# Varying a nanobody against a DUF503 protein

The binder covers a surface made mostly of β-strands, with a few adjoining loops, where nonpolar side chains lie among charged ones. That surface belongs to a DUF503 domain-containing protein from Aquificaceae, and the binder is a 123-residue nanobody.

Target sequence: MVVGVLMVELFMPENSSLKEKRYYMRSIKDRLRNQFNVSVAEIDHQDKWQRSSIAVVCAGSEYSYVQETLGKVRNFLDRNFPELIMSFKDKYLTPDM

Starting nanobody: QVQLVESGGGLAKPGGSLRLSCVATGTLKDVIVKGWYRQAPGKDRELVAEIFDDGKIIYADSVKGRFTISRDDAKNAVYLQMSDLKSEDTAVYYCNIVDFSVSPLSISRYDYWGQGTRVTVSS

Backbone model:
């Protein structure tokens, strides 16, 4: 089993509000869960209200499937939220089972 | 324990230059962003510049074209070259590094902050 984690740092547009931040975060999470075989979680609320972090987690039997899925997630986010600056970093784990 | 050590602050004249440095001690795991924030007396801390692991850079509008962020990942360092300094740049400047810890049991985001280095720009 392979577990992939796509860590996403998001920067909200300058002059954005907390209401707009909540809208973007809900939209991102809902659309990812609807379109991909992934789990999505927000990571820590920080004093940086313009900044948000999410983890997108994919599990599968093969590395290639997990890697492809997270690649599709990355492309989807870049295409569908162009007003947000997003930075991505992935990590892969092979849990002992 | 990770600690951030800033240096390079001080007194400058308008139009002058300073270079801030920040070096992390200890072990960082999966750094995703390094950056600089500042806080003037009586004001909230604000973003100045950030550089992400994938090379993306953000500048505050007030510093675009005057400040340049850079990094040295081998030294766990981040730098801020400040040029064309103005009196409104007077503040305490804080280094920030965001590190992730990924394990089978948890994903944790750690924000590390330096103690700050003072920059004063006076005519």
């Amino acid at each position: 089993m392979v577990v992939g984690v796509l860590m996403v740092e998001l920067f909200m547009p300058e002059n954005s509000s907390l209401k707009e931040k909540r809208y973007y975060m809900r939209s991102i999470k809902d659309r990812l869960r609807n379109q991909f075989n992934v789990s999505v979680a927000e990571i820590d609320h920080q004093d940086k209200w313009q900044r948000s972090s999410i983890a997108v987690v994919c599990a599968g039997s093969e590395y290639s499937y997990v890697q492809e899925t997270l690649g599709k997630v990355r492309n989807f986010l870049d295409r569908n939220f162009p007003e947000l600056i997003m930075s991505f970093k992935d990590k892969y784990l092979t849990p002992d089972m | 324990q990770v600690q951030l050590v800033e240096s390079g602050g001080g007194l400058a004249k308008p139009g002058g230059s300073l270079r801030l440095s920040c070096v992390a001690t200890g072990t960082l795991k999966d750094v995703i962003v390094k950056g600089w924030y500042r806080q003037a007396p009586g004001k909230d801390r604000e973003l100045v510049a950030e550089i992400f692991d994938d090379g993306k850079i953000i500048y505050a509008d007030s510093v675009k074209g005057r400040f340049t962020i850079s990094r040295d990942d081998a030294k766990n360092a981040v730098y801020l070259q400040m040029s064309d300094l103005k009196s409104e740049d007077t503040a305490v400047y804080y280094c920030n590094i965001v590190d992730f810890s990924v394990s089978p049991l948890s994903i944790s985001r750690y924000d590390y902050w330096g103690q700050g280095t003072r920059v004063t720009v006076s005519s």

Residues are numbered sequentially along each chain, not by an antibody scheme. Every structure and every change in binding here is computed, not measured. Each variant is built on, and compared with, the best design so far, called the incumbent.

## Asp54Leu + Phe100Arg

The binder's Asp54 hydrogen-bonds to target Ser87, and its Phe100 rests against target Met7. What happens if a polar site turns greasy and a greasy one turns charged? Predicted affinity falls sharply, and no reliable pose emerges. Arginine may suit the methionine poorly, but either replacement could be responsible.

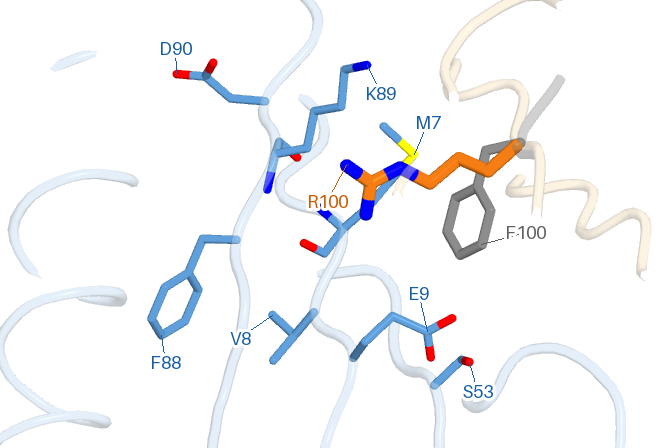
Phe100Arg laid onto the earlier pose near target Met7, Glu9 and Lys89, with the old side chain gray, the new one orange and target residues blue. In every panel, a dashed line is a polar contact in that particular model; the text follows the consensus of the predictions, so the two can differ.

## Asp54Val + Asp111Tyr

Asp54 bonds to target Ser87, while Asp111 in CDR3 forms a salt bridge with target Lys48. Can uncharged residues stand in for both? Predicted affinity falls, and the pose becomes uncertain. Valine cannot make that hydrogen bond, nor tyrosine that salt bridge, so both losses may count.

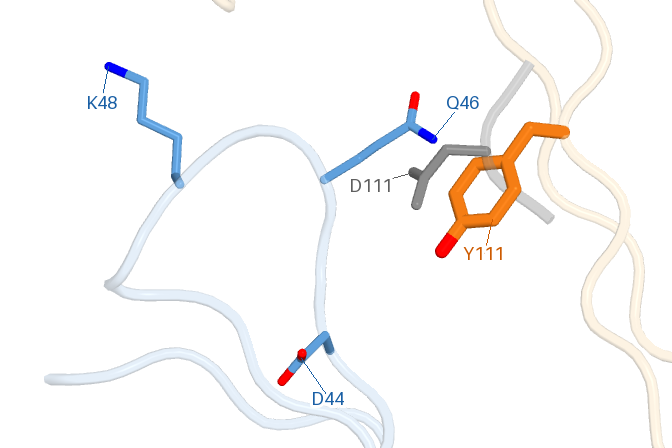
Asp111Tyr beside target Asp44, Gln46 and Lys48.

## Phe52Ile + Ile107Asp + Arg109Leu

Phe52 contacts target Glu9 and Ser87, and Ile107 contacts Val5. Arg109 pairs with target Glu9, touches Ile43 and hydrogen-bonds to Ser53. How do three replacements across CDR2 and CDR3 fare? The result is a large fall in predicted affinity, with no dependable pose. Placing charge by a valine and removing arginine's polar bonds are both plausible costs.

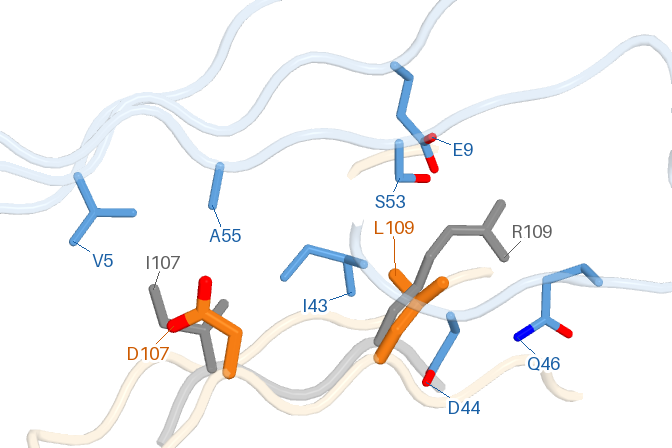
Arg109Leu and Ile107Asp laid onto the earlier pose near target Val5, Glu9, Ile43 and Ser53.

## Asp30Lys

Asp30 in CDR1 forms a salt bridge with target Lys91. What does reversing its charge do? Predicted affinity falls steeply, and the binder cannot be placed with confidence. This lone replacement probably turns attraction into repulsion beside target Lys89 and Lys91.

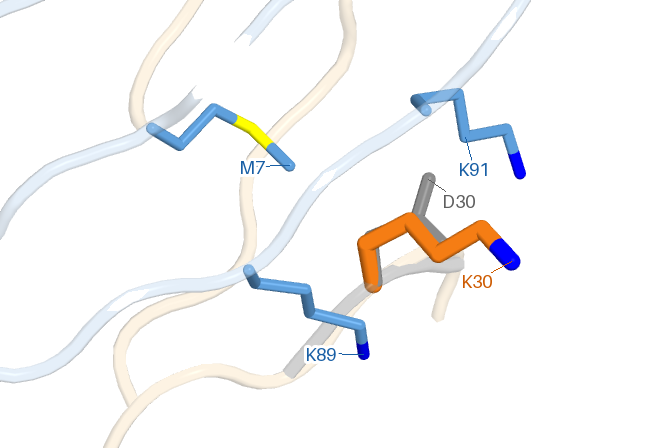
Asp30Lys laid onto the earlier pose near target Met7, Lys89 and Lys91.

## Val98Thr

Val98 in CDR3 only grazes target Glu9 and Lys48. Does a hydroxyl make a difference here? Predicted affinity holds about level, so the starting design remains the incumbent. Threonine is similar in shape and merely brushes Lys48, suggesting that this position contributes little directly.

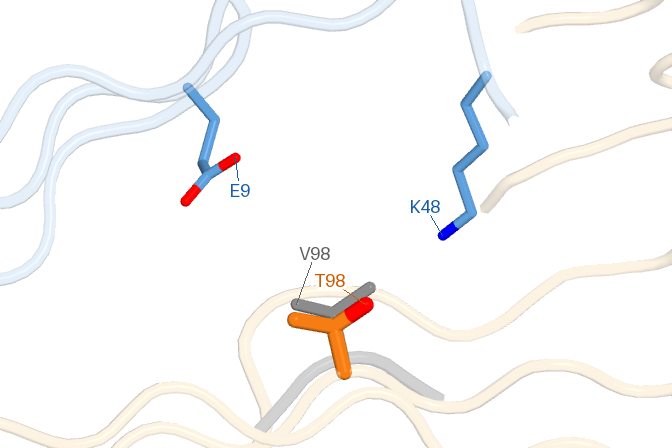
Val98Thr near target Glu9 and Lys48.

## Val33Ala + Asp53Ser

Val33 lightly touches target Arg51, and Asp53 forms a salt bridge with target Lys89. What comes of trimming both? Predicted affinity is essentially unchanged, and neither replacement is kept. Ala33 has no lasting contact and Ser53 only skims Lys89, so this particular salt bridge seems dispensable.

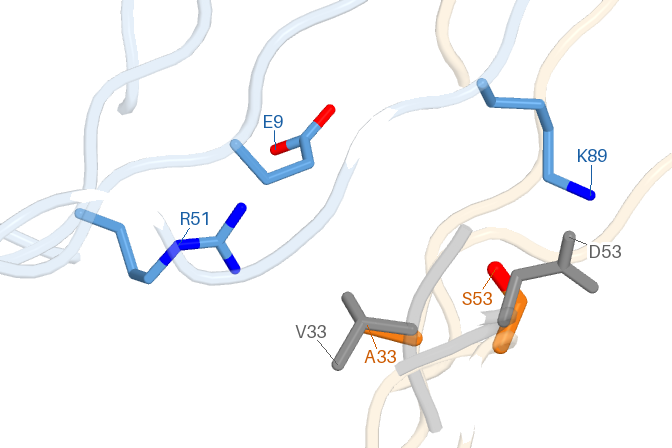
Asp53Ser and Val33Ala near target Glu9, Arg51 and Lys89.

## Asp30Asn + Asp53Ser + Asp111Asn

These aspartates pair with target Lys91, Lys89 and Lys48, respectively. Can neutral polar groups do their work? Predicted affinity falls a long way, leaving no trustworthy pose. Since Asp53Ser is tolerated in the previous variant, suspicion rests on positions 30 and 111, or on the combined loss of charge.

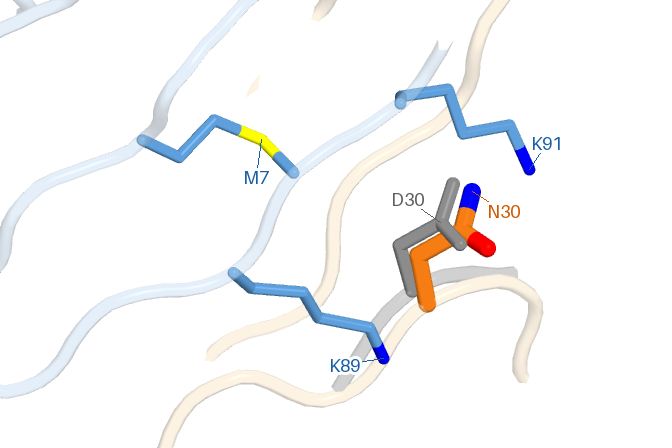
Asp30Asn laid onto the earlier pose near target Met7, Lys89 and Lys91.

## Val31Gln + Ile58Tyr + Asn96Phe

Val31 makes a backbone hydrogen bond to target Lys89, Ile58 lies against Phe11 and Ile85, and Asn96 bonds to Lys48. How does the interface respond to larger side chains? Predicted affinity falls heavily, and the pose is unresolved. Crowding or the loss of the Lys48 bond could explain it.

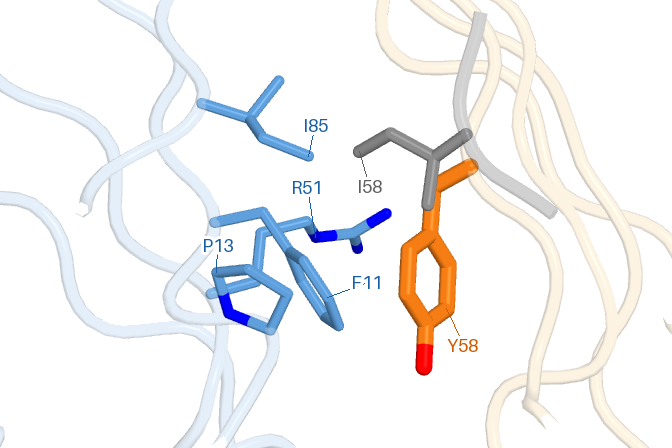
Ile58Tyr beside target Phe11, Arg51 and Ile85.

## Phe100Trp

Phe100 in CDR3 contacts target Met7. What does a larger aromatic ring do there? Predicted affinity rises, and this variant becomes the incumbent. Trp100 retains Met7 and also reaches target Val5, Lys89, Asp90 and Lys91. Its broad ring likely buries more nonpolar surface, including the lysines' carbon chains. Binder Asp30 also gains a salt bridge to Lys89.

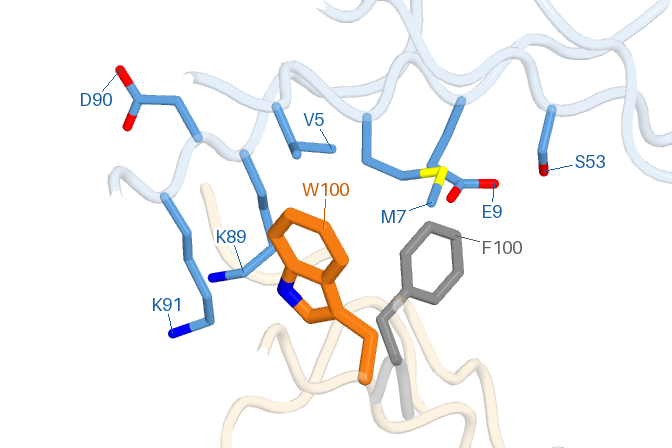
Phe100Trp among target Val5, Met7, Lys89, Asp90 and Lys91.

## Val31Glu

In the incumbent, Val31 makes only glancing contact with target Lys89. What does an acid at this position bring? There is no appreciable change in predicted affinity, and valine stays. Glu31 is just as marginal and forms no salt bridge, so opposite charge apparently needs suitable placement to help.

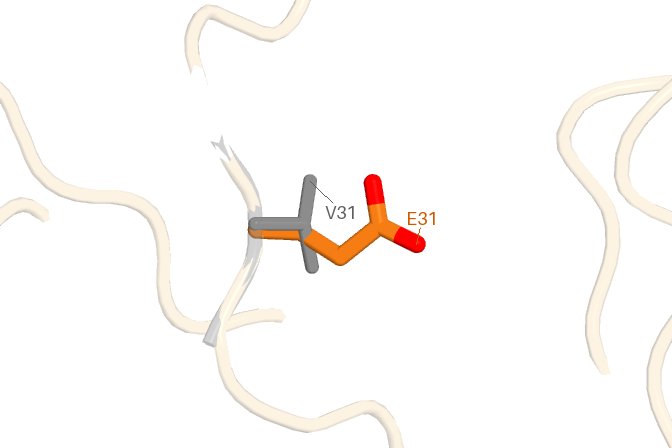
Val31Glu, with no target residue close enough to be drawn.

## Asp30Ile + Ile32Asp + Ile58Val

Asp30 now pairs with target Lys89 and Lys91, Ile32 contacts Glu9 and Lys89, and Ile58 contacts Phe11 and Met86. What if the CDR1 acid moves two places while position 58 shrinks? Predicted affinity falls markedly, with no credible pose. Ile30 cannot form salt bridges, and Asp32 may repel Glu9, though their effects cannot be separated.

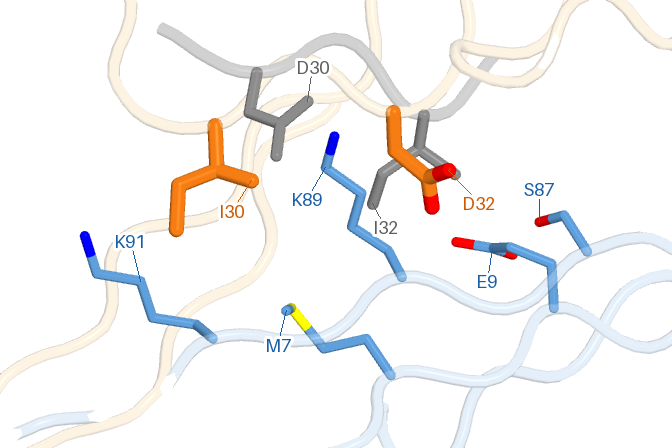
Asp30Ile and Ile32Asp near target Glu9, Lys89 and Lys91.

## Val31Ile + Asp54Asn + Arg109His

Val31 grazes target Lys89, and Asp54 now only brushes Met86 and Ser87. Arg109 pairs with target Glu9, touches Ile43 and bonds to His45 and Ser53, but sits near the like-charged Arg51. How does this trio compare? Predicted affinity rises, and all three carry forward.

Ile31 remains peripheral, while Asn54 hydrogen-bonds to the backbone of target Met86. His109 nestles against Met7, Ile43 and Ser53, bonding to Glu9 and Ser53. The new backbone bond and reduced repulsion from Arg51 may both help, but no replacement is isolated.

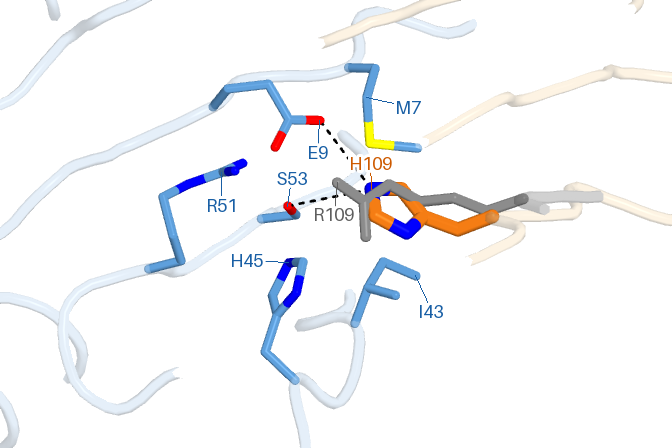
Arg109His among target Met7, Glu9, Ile43, Arg51 and Ser53.

## Ile32Leu + Asp53Ser

Ile32 touches target Glu9 and Lys89, and Asp53 still forms its salt bridge with Lys89. What follows from reshaping one and neutralizing the other? Predicted affinity rises, making this the incumbent. Leu32 adds contact with target Met7, and Ser53 stays against Lys89. Elsewhere, binder Val33 meets Glu9, while His109 loses its bond to it. Closer packing may outweigh the lost polar contacts, though the credit belongs to the pair.

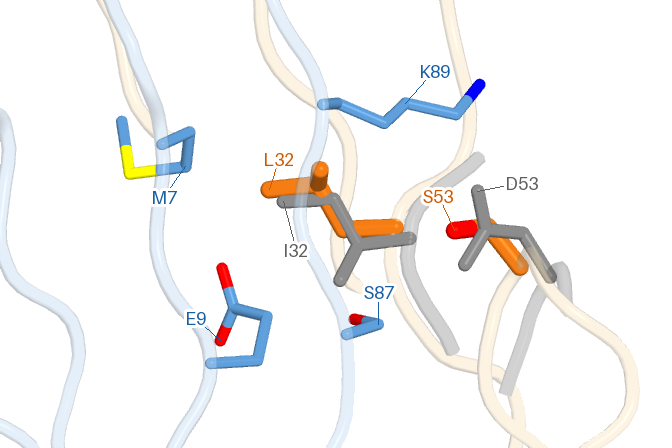
Ile32Leu and Asp53Ser near target Met7, Glu9 and Lys89.

## Phe52Tyr + Ile107Phe

Phe52 lies against target Glu9, Arg51 and Met86, and Ile107 against Val5. What effect do an added hydroxyl and an added ring have? A large fall in predicted affinity follows. Tyr52 loses Arg51, and Phe107 hardly reaches Val5. The extra bulk seems to loosen the fit, as binder Val33 and Ser53 also lose contacts.

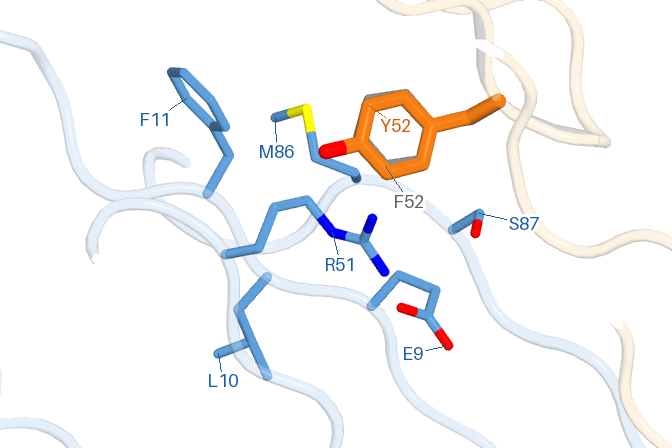
Phe52Tyr near target Glu9, Phe11, Arg51 and Met86.

## Lys56Tyr + Asn96Leu + Pro104Phe

Lys56 bonds to the backbone of target Ile85 and touches Met86, Asn96 bonds to Lys48, and Pro104 skims Leu93. How do more hydrophobic residues fare? Predicted affinity falls sharply. Phe104 gains contact with target Leu93, Thr94 and Pro95, but the hydrogen bonds from positions 56 and 96 vanish. Those losses, or a loop altered without its proline, may outweigh the new packing.

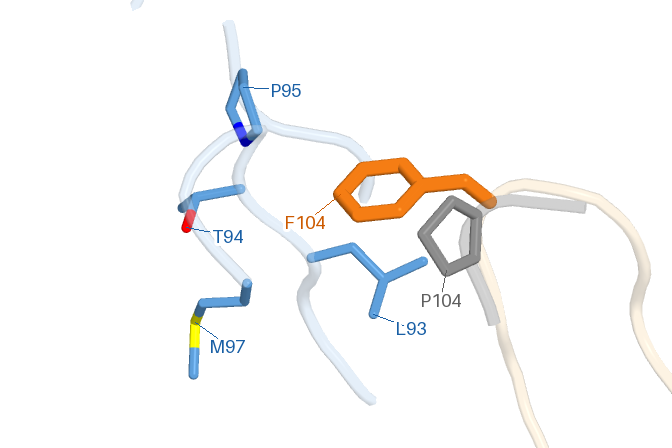
Pro104Phe beside target Leu93, Thr94 and Pro95.

## Glu50Gly

Glu50 in CDR2 forms a salt bridge with target Arg51. What happens without its side chain? Predicted affinity falls. Gly50 makes no lasting contact, and binder Phe52 trades Arg51 and Met86 for Phe11, Ile85 and Ser87. The glutamate probably supplies attraction and helps position its neighbor.

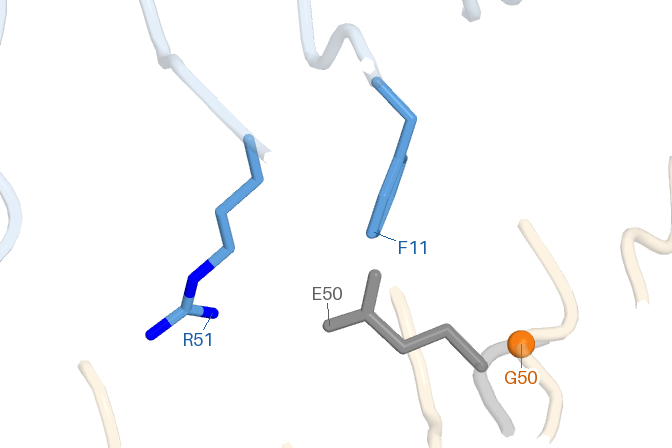
Glu50Gly near target Phe11 and Arg51.

## Val102Thr + Asp111Pro

Val102 sits against target Val5, Lys91 and Leu93, while Asp111 pairs with Lys48. How does CDR3 take a hydroxyl and a proline? Predicted affinity falls steeply. Thr102 keeps only Lys91, and Pro111 has no persistent contact. Lost nonpolar packing and the missing salt bridge probably both matter.

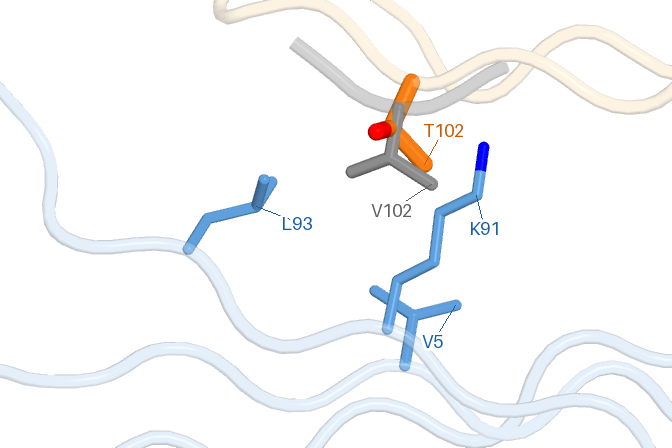
Val102Thr near target Val5, Lys91 and Leu93.

## Trp100Val + Ile107Trp

Trp100 spans target Val5, Met7 and Lys89 through Lys91, while Ile107 touches Val5. Can the tryptophan work from the other position? Predicted affinity falls by a wide margin. Trp107 reaches Val5, Met7 and Lys91, but Val100 loses steady contact, and binder Asp30 and Leu32 each lose a contact. The relocated ring apparently cannot reproduce the original fit.

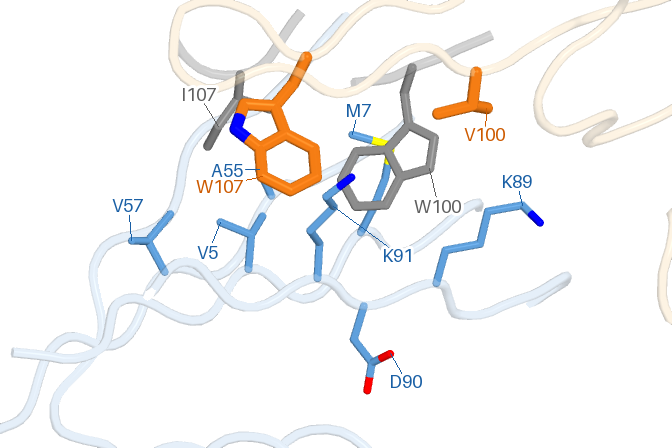
Ile107Trp and Trp100Val near target Val5, Met7, Lys89 and Lys91.

## What this target wants from a binder

The best design carries Val31Ile + Ile32Leu + Asp53Ser + Asp54Asn + Phe100Trp + Arg109His. Its predicted affinity is far above the start's, and its interface is modelled with confidence.

Final nanobody: QVQLVESGGGLAKPGGSLRLSCVATGTLKDILVKGWYRQAPGKDRELVAEIFSNGKIIYADSVKGRFTISRDDAKNAVYLQMSDLKSEDTAVYYCNIVDWSVSPLSISHYDYWGQGTRVTVSS

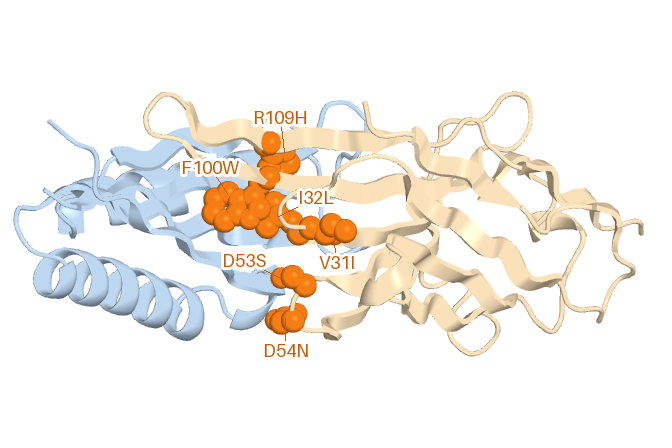
The whole final complex, with the target pale blue, the binder pale orange and side chains that differ from the start as orange spheres.

The predictions favor nonpolar cover over target Val5, Met7 and Leu93, supplied by binder Trp100, Leu32, Val102 and Ile107. Only the tryptophan's benefit is shown by a single replacement. Binder Phe52 and Ile58 extend the cover toward target Met86 and Phe11.

They also favor well-placed acids: binder Asp30 facing target Lys89 and Lys91, Glu50 facing Arg51 and, on evidence from combined replacements, Asp111 facing Lys48. The best design adds hydrogen bonds from binder Asn54 and Lys56 to the target's backbone, from Asn96 to Lys48, and from His109 to target Ser53. Binder positions 31 and 98 appear tolerant, and position 53 needs no charge.

The predictions argue against positive charge at binder position 30 and against removing the side chain at 50. Less directly, they discourage shrinking Trp100, putting polar groups on the nonpolar patch, and trading hydrogen bonds or salt bridges for bulk.